Side-chain chemistry of a minibinder against a bacterial nucleotidyltransferase domain

A site made largely of loops poses a mixed chemical problem: its exposed backbone groups need hydrogen-bond partners once water is displaced, while the nonpolar side chains between them need cover. The site considered here belonged to a bacterial polymerase beta nucleotidyltransferase domain-containing protein, and its partner was an 87-residue helical minibinder. None of the binders was made or assayed, and all structures and outcomes were computed.

Target sequence: MPFGLSETTVRTIHTIFQQHPAIDQVIIYGSRAKGNYKQGSDIDLTLIGDALTHDDLLQIMHEINESSIPYLVDLSIFHDISDPAVREHIQRRGCVFYQKIT

Starting binder sequence: MSAETRRFARRAIRELLSHPRMEGYAEDAQEWAAQIVENFLRRIDRVGGEPRLDERTIEKIRQAIRDDIPPEDAEGLAEIFDEVARR

Co-folded model of the target and the binder:
Amino acid sequence: MPFGLSETTVRTIHTIFQQHPAIDQVIIYGSRAKGNYKQGSDIDLTLIGDALTHDDLLQIMHEINESSIPYLVDLSIFHDISDPAVREHIQRRGCVFYQKIT
Amino acid sequence: MSAETRRFARRAIRELLSHPRMEGYAEDAQEWAAQIVENFLRRIDRVGGEPRLDERTIEKIRQAIRDDIPPEDAEGLAEIFDEVARR
């Protein structure tokens, strides 16, 4: 089970992302990417895509919150992250969670 | 999580885990069902909502139990949750 998540959970999140063509890639980071998560750990995700807007982020979060996903999801747009140490950590320790199919 | 949401979550989880039929399920399935309930209440709290189990929230939790708990335990645990949530 990738990142300690059920296939149903991964598929549900991927289906949401597929509805948003501005997403090029999504990176999972934090405990689930490092492998030291607990079953109830949050899902830390950052969106990559030059066309992403804050409205995209809000809509994606709304869709996640309306789903039956049993986790808290922390969602950000990668290029909007102001702390360069956080960006660098994600680049080094993050894993690809979703890749847009072209 | 607000103090009010924490109290609500603890009560809901206690009622779930103390249900007479609960002891027939594996401990890890019981624990995950309780964690699912807590996570949905944390989601509500995160957006400033009042801690309650309305019809939409009950259905989301039941669906999460069906999706994330092994099938042999999922329907029974979803039924127990439904009974607890509606009293």
């Amino acid at each position: 089970m990738p990142f300690g998540l059920s296939e149903t959970t991964v598929r549900t999140i991927h289906t949401i992302f597929q509805q948003h063509p501005a997403i090029d890639q999504v990176i999972i980071y934090g405990s689930r990417a490092k492998g030291n998560y607990k079953q109830g750990s949050d899902i830390d995700l950052t969106l990559i895509g030059d066309a992403l807007t804050h409205d995209d982020l809000l809509q994606i979060m709304h869709e996640i919150n309306e789903s039956s996903i049993p986790y808290l999801v922390d969602l950000s747009i990668f290029h909007d992250i102001s702390d360069p140490a956080v960006r660098e950590h994600i680049q080094r320790r993050g894993c690809v969670f979703y890749q847009k199919i072209t | 999580m607000s103090a009010e949401t924490r109290r609500f979550a603890r009560r809901a989880i206690r009622e779930l885990l103390s249900h007479p039929r609960m002891e027939g399920y594996a401990e890890d399935a019981q624990e995950w069902a309780a964690q699912i309930v807590e996570n949905f209440l944390r989601r509500i709290d995160r957006v400033g909502g009042e801690p309650r189990l309305d019809e939409r929230t009950i259905e989301k939790i039941r669906q999460a139990i069906r999706d994330d708990i092994p099938p042999e335990d999922a329907e029974g645990l979803a039924e127990i949750f439904d009974e607890v949530a509606r009293r």

In the starting model, binder W32, I36 and F40 on helix 2 and A64 on helix 3 gathered around target P70. Binder N39, R43, R46 and K60 hydrogen-bonded to the target backbone between N65 and V73. Each mutant was built from, and compared with, the best design at that point, termed the working design.

The double mutant R43N/R46S ranked far worse. Binder R43 had hydrogen-bonded to the backbone of target N65, S67, I69 and Y71, and binder R46 to that of V73. Shorter side chains probably could not span this loop, but the mutant could not be placed reliably on the target, and the two effects were not separated.

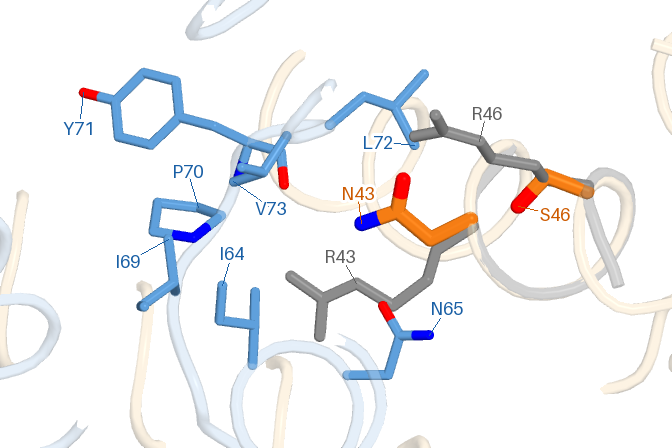
R43N/R46S is overlaid on the earlier pose near target N65, I69, Y71 and V73, with old side chains gray, new ones orange and target residues blue. The close-ups each come from a single predicted structure, whose polar contacts are dashed; the text follows the consensus of the predictions, so the two can differ.

R46N alone was predicted to be neutral. The bond to target V73 disappeared, while binder N39 gained contact with target L72 and binder D68 with target Y71. This tolerance suggested that losing R43 had driven the preceding result, although serine at position 46 was not examined alone.

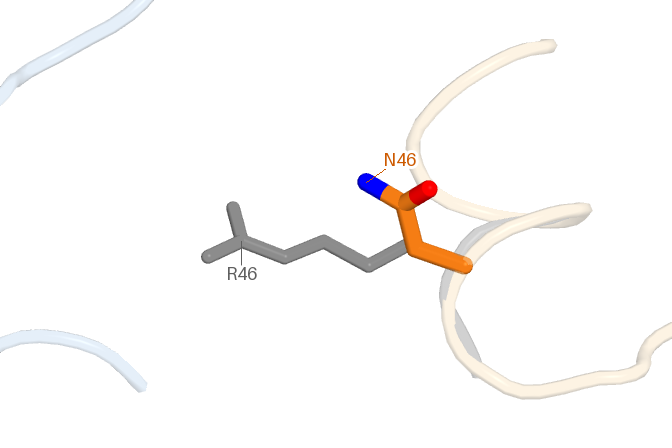
R46N is shown with the old binder overlaid on the new pose and no target residue near enough to draw.

D68N/P70A ranked far better and became the working design. On helix 3, binder N68 still lay against target P70 but lacked the aspartate's hydrogen bonds to target S6 and T9. The binder's own position 70, in a loop, made no persistent target contact as proline or alanine. The contacts did not explain the gain, which might have reflected removal of a charge, a freer loop, or both.

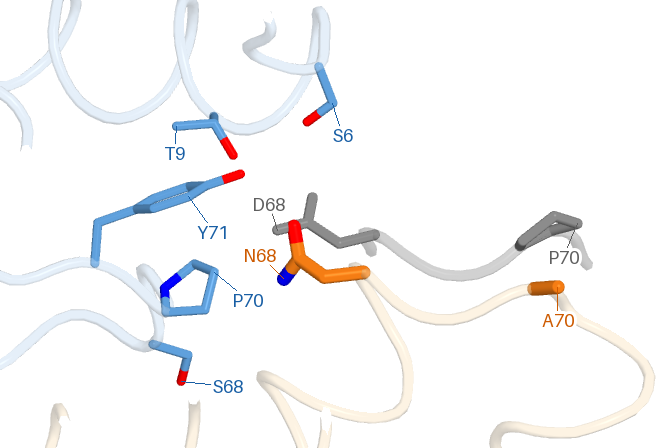
Binder D68N/P70A is shown with target S6, T9, S68, P70 and Y71.

D73E, in binder helix 4, left the ranking essentially unchanged and was not retained. The charge was conserved, and neither side chain engaged the target.

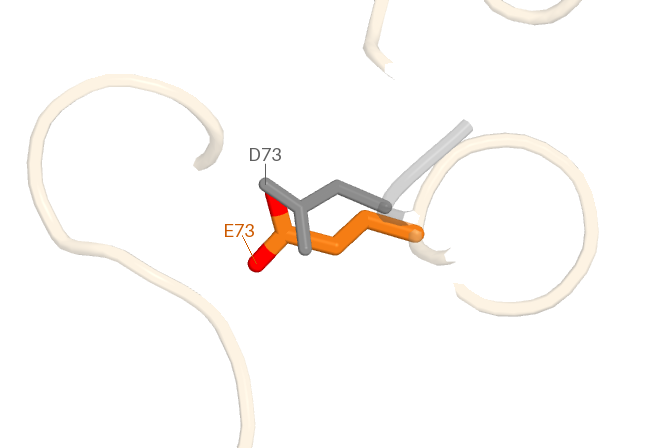
D73E is shown with no target residue in drawing range.

L41Y was predicted to be beneficial and was carried forward. Neither residue at this helix 2 position made lasting contact with the target. Nearby, binder R43 exchanged its backbone hydrogen bond to target Y71 for one to I64 and gained contact with target L72, so the benefit was presumably indirect.

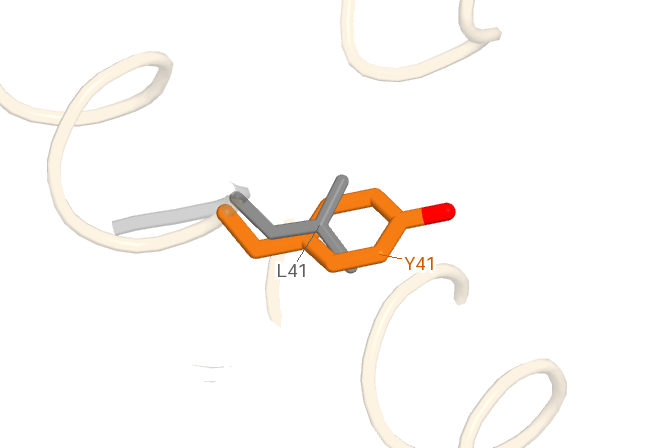
L41Y is shown without target residues, none being close enough.

N68E was expected to enhance affinity and joined L41Y and P70A in the working design. Glutamate restored the hydrogen bonds to target S6 and T9 and stayed against target P70, which binder N39 and F40 now also touched. Its extra methylene group may have let the carboxylate reach the hydroxyls with less strain than the original aspartate.

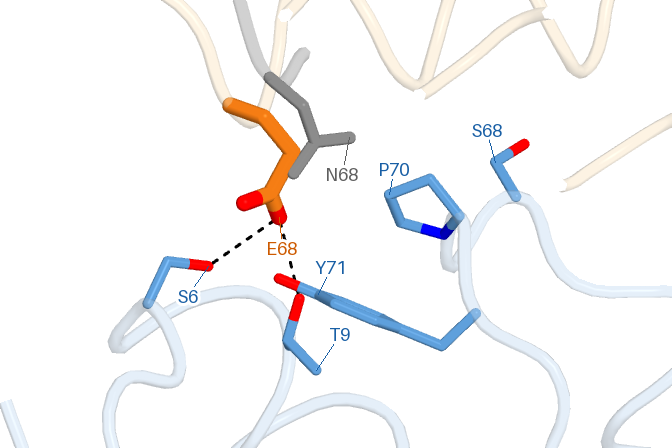
N68E is shown beside target S6, T9 and P70.

The N39H mutant ranked far worse. On helix 2, asparagine had bridged two target loops by hydrogen-bonding to the backbone of G40 and P70. Histidine merely rested against target P70 and Y71, and a salt bridge that had formed between binder R42 and target D42 was lost. The ring apparently could not reproduce the bonding geometry of the small amide.

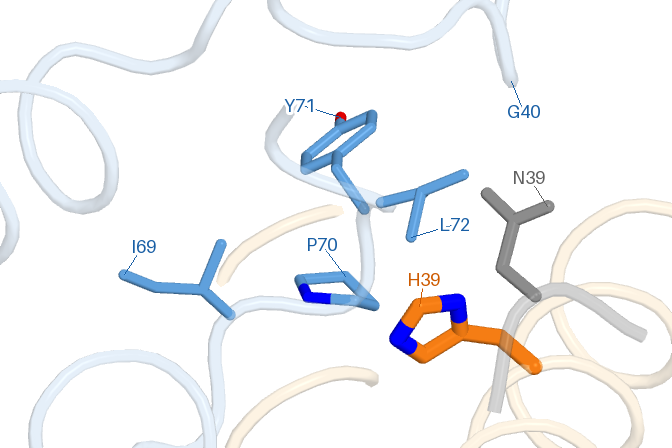
N39H is shown among target G40, P70, Y71 and L72.

R56L/K60Q, on helix 3, was predicted to be strongly deleterious. Leucine gave up the salt bridge from binder R56 to target E66. Binder K60 had lain along E66 and bonded to the backbone of target N65, whereas glutamine bonded to the E66 backbone and, through its own main chain, to target S68. This mutant alone could not apportion the loss.

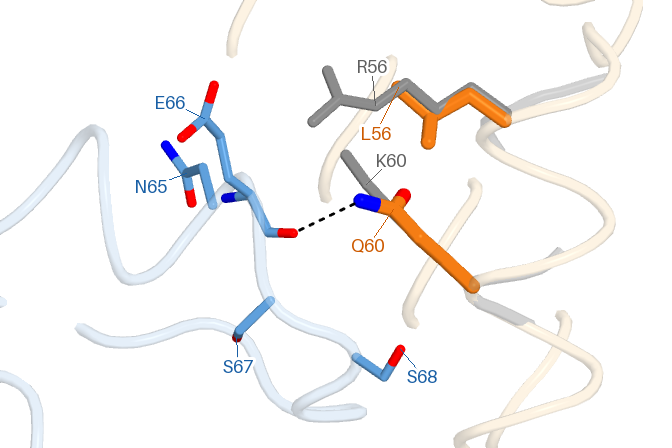
R56L/K60Q is shown with target N65, E66, S67 and S68.

The single substitution K60H ranked worse. Histidine touched target E66, S67 and S68 and, like glutamine, bonded to the backbone of E66 instead of N65. Binder W32 also lost contact with target P70, and binder R43 with target Y71 and L72. The slender lysine probably reached N65 in a way that kept the rest of the interface seated.

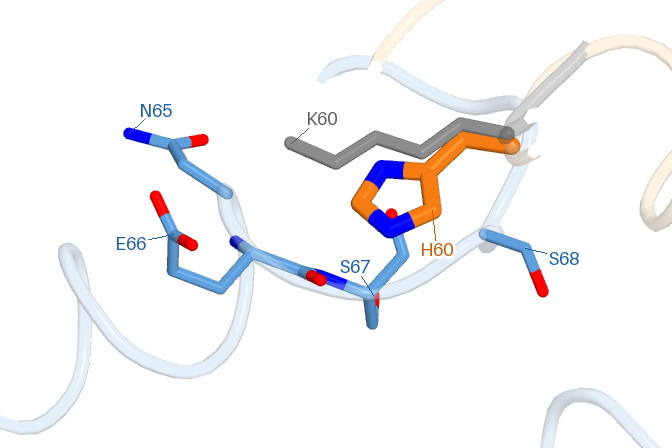
K60H is shown against target N65 through S68.

A large reduction in affinity was predicted for W32D/N39L. Binder W32 had covered target Q39, G40, P70 and Y71, whereas aspartate only hydrogen-bonded to Q39. Binder L39 lay against target G40, P70 and Y71 but had no side-chain group able to bond to their backbone. Loss of either the aromatic surface or the amide could have contributed.

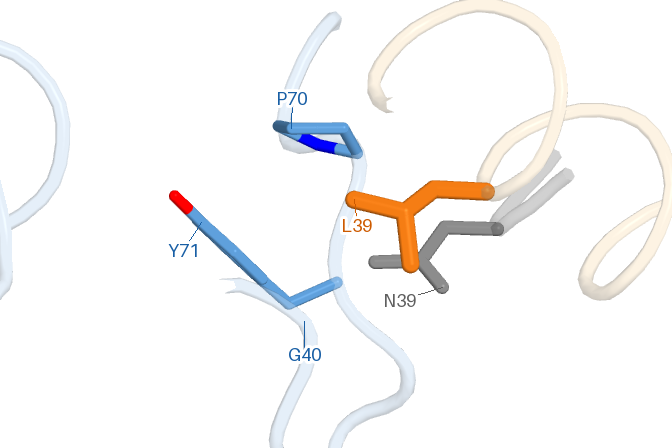
The N39L substitution is shown with target G40, P70 and Y71.

R56N ranked about level with the working design, although asparagine lost the salt bridge to target E66 and formed nothing in its place. That ion pair therefore seemed dispensable, pointing to K60Q as the likelier liability in R56L/K60Q.

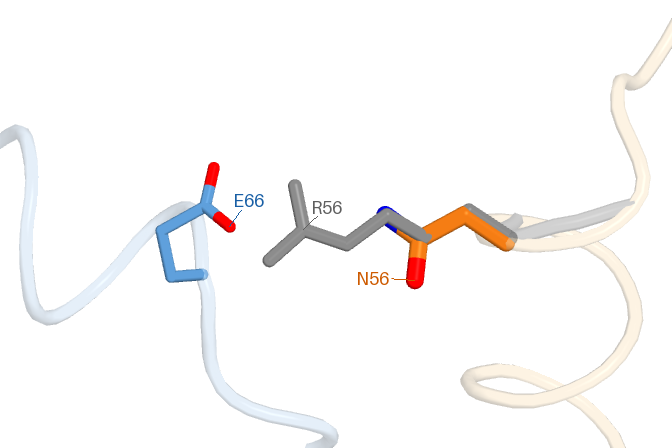
R56N is shown near target E66.

A64V was expected to reduce affinity sharply. The helix 3 alanine had sat against target P70, and valine touched target S68 as well. However, binder I36 and N39 lost contact with P70, and N39 lost its bond to target G40. The branched side chain probably wedged open a closely fitted pocket around the proline.

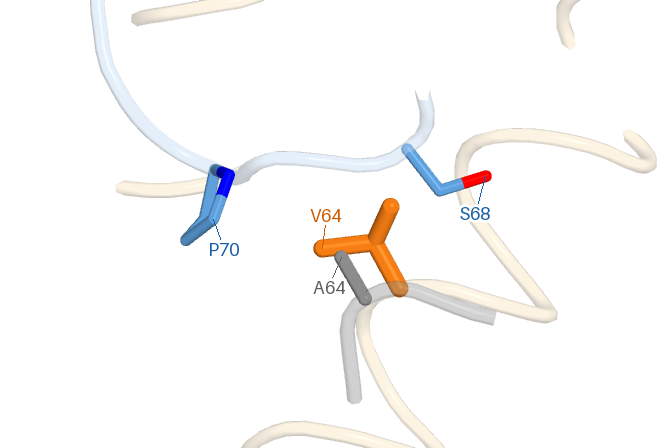
A64V is shown next to target S68 and P70.

The charge reversal R56E was predicted to be neutral. It replaced the salt bridge with a like charge close to target E66, reinforcing the inference that charge mattered little here, perhaps because solvent screened it.

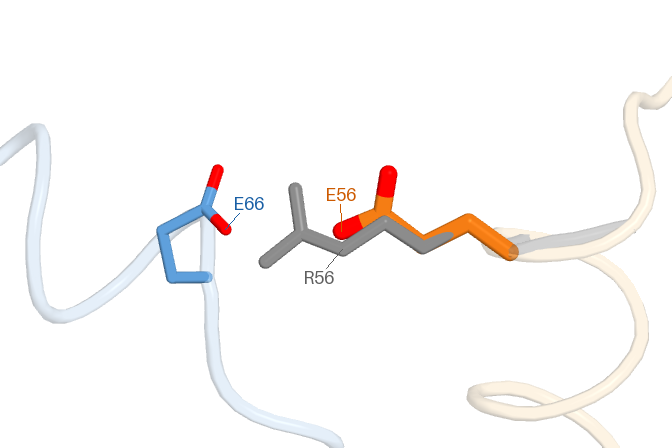
R56E is shown alongside target E66.

R46W ranked far worse. In the working design, binder R46 lay on target L72 and bonded to the V73 backbone, while tryptophan found no stable contact. The links from binder N39 to target G40 and from binder R42 to target D42 also vanished. Since asparagine had been tolerated, albeit in the starting design, disruption by the bulky ring was a likelier cause than the missing V73 bond alone.

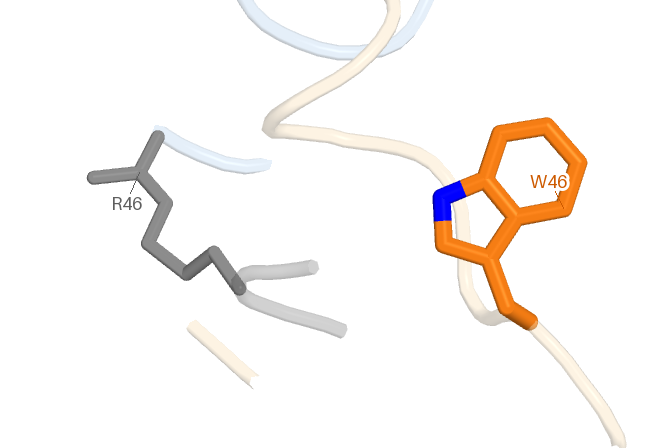
R46W is shown with the old binder superposed on the new pose and no target residue within range.

W32R/K60R was predicted to be highly deleterious. Binder R32 touched target Q39 and hydrogen-bonded to Y71 but no longer covered G40 or P70. Binder R60 formed a salt bridge with target E66, yet its backbone partner shifted from N65 to E66, as with glutamine and histidine. The new polar contacts evidently did not compensate, though neither substitution was isolated.

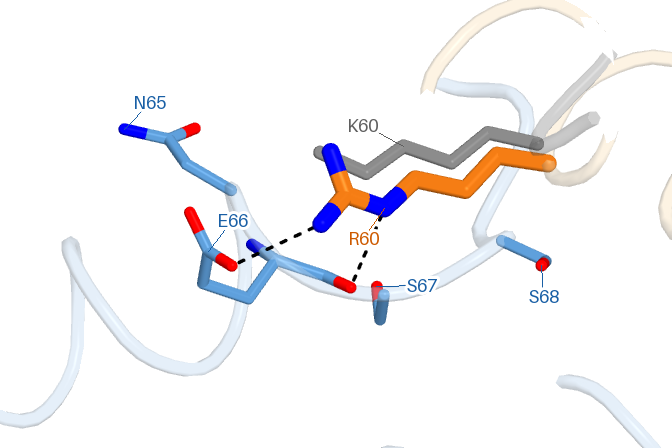
The K60R substitution is shown with target N65, E66, S67 and S68.

With R46I, the binder ranked far worse. Isoleucine kept contact with target L72 but lost the V73 bond, while binder W32 parted from target P70 and binder R43 from target Y71. Taken with tryptophan and asparagine, this suggested that the position accommodated polar side chains more readily than bulky hydrophobic ones.

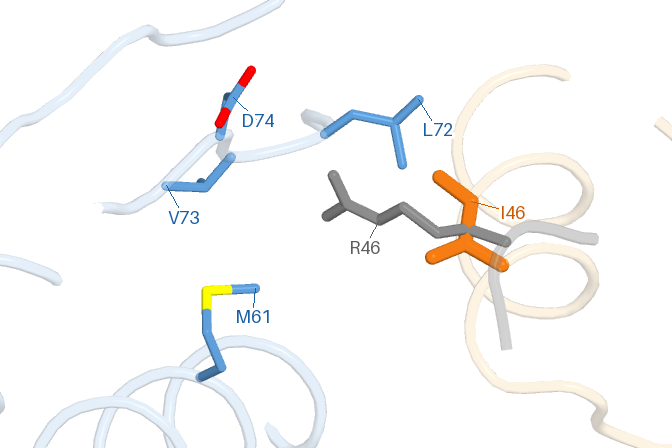
R46I is shown near target M61, L72, V73 and D74.

W32Q/F40M was expected to leave affinity about the same and was not adopted. Binder Q32 retained only target Q39, and binder M40 kept target P70 while giving up the phenylalanine's contacts with S68 and I69. Binder N39 gained contact with target Y71. Neither aromatic ring appeared indispensable in this combination, so the earlier pairs involving W32 may have suffered from their second substitution or from a charge at position 32.

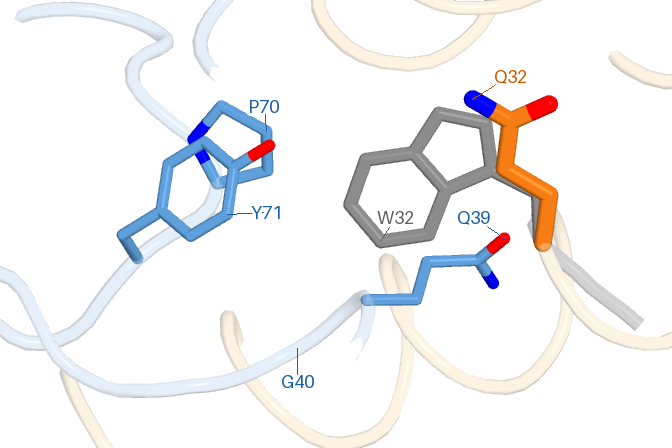
The W32Q substitution is shown with target Q39, G40, P70 and Y71.

E68T ranked far worse. Threonine remained against target P70 but made no hydrogen bonds to S6 or T9, and binder N39 lost its bond to target G40 and its packing against P70. Because asparagine had also lacked the S6 and T9 bonds at a smaller cost, threonine's branching, generally unfavorable in helices, may have added to the penalty.

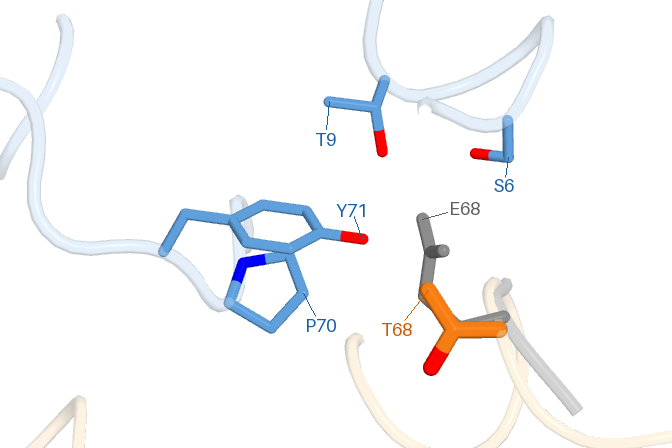
E68T is shown beside target S6, T9, P70 and Y71.

The best design overall carried L41Y/D68E/P70A relative to the starting binder and ranked far better than it, with a confidently predicted interface.

Final binder sequence: MSAETRRFARRAIRELLSHPRMEGYAEDAQEWAAQIVENFYRRIDRVGGEPRLDERTIEKIRQAIRDEIAPEDAEGLAEIFDEVARR

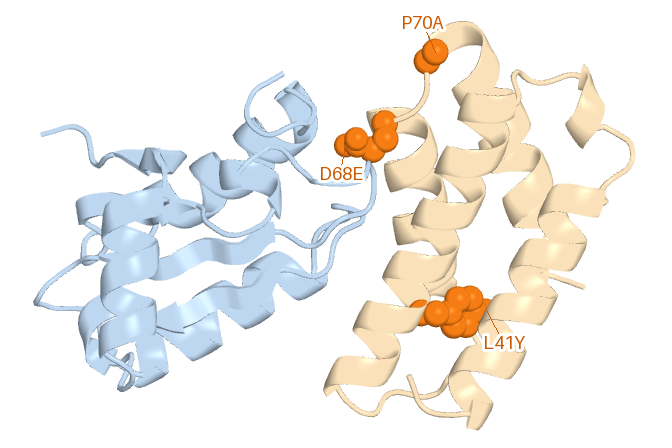
The whole final complex is shown with the target pale blue, the binder pale orange and the L41Y/D68E/P70A side chains as orange spheres.

Taken together, the predictions favored a binder that enclosed target P70 closely and hydrogen-bonded to the surrounding backbone. On the binder, this meant a small amide at position 39, lysine at 60, a side chain as small as alanine at 64 and, less directly established, arginine at 43. Glutamate was preferred at 68, within reach of target S6 and T9. Tyrosine at 41 helped without a direct contact, and alanine at 70 was retained without being assessed alone. Binder position 56 was indifferent to charge, and positions 32 and 40 accepted glutamine and methionine together. The predictions disfavored bulky hydrophobic residues at 46, branching near the backbone at 64 or 68, and replacements at 39 or 60 that removed or redirected their hydrogen bonds to the target backbone.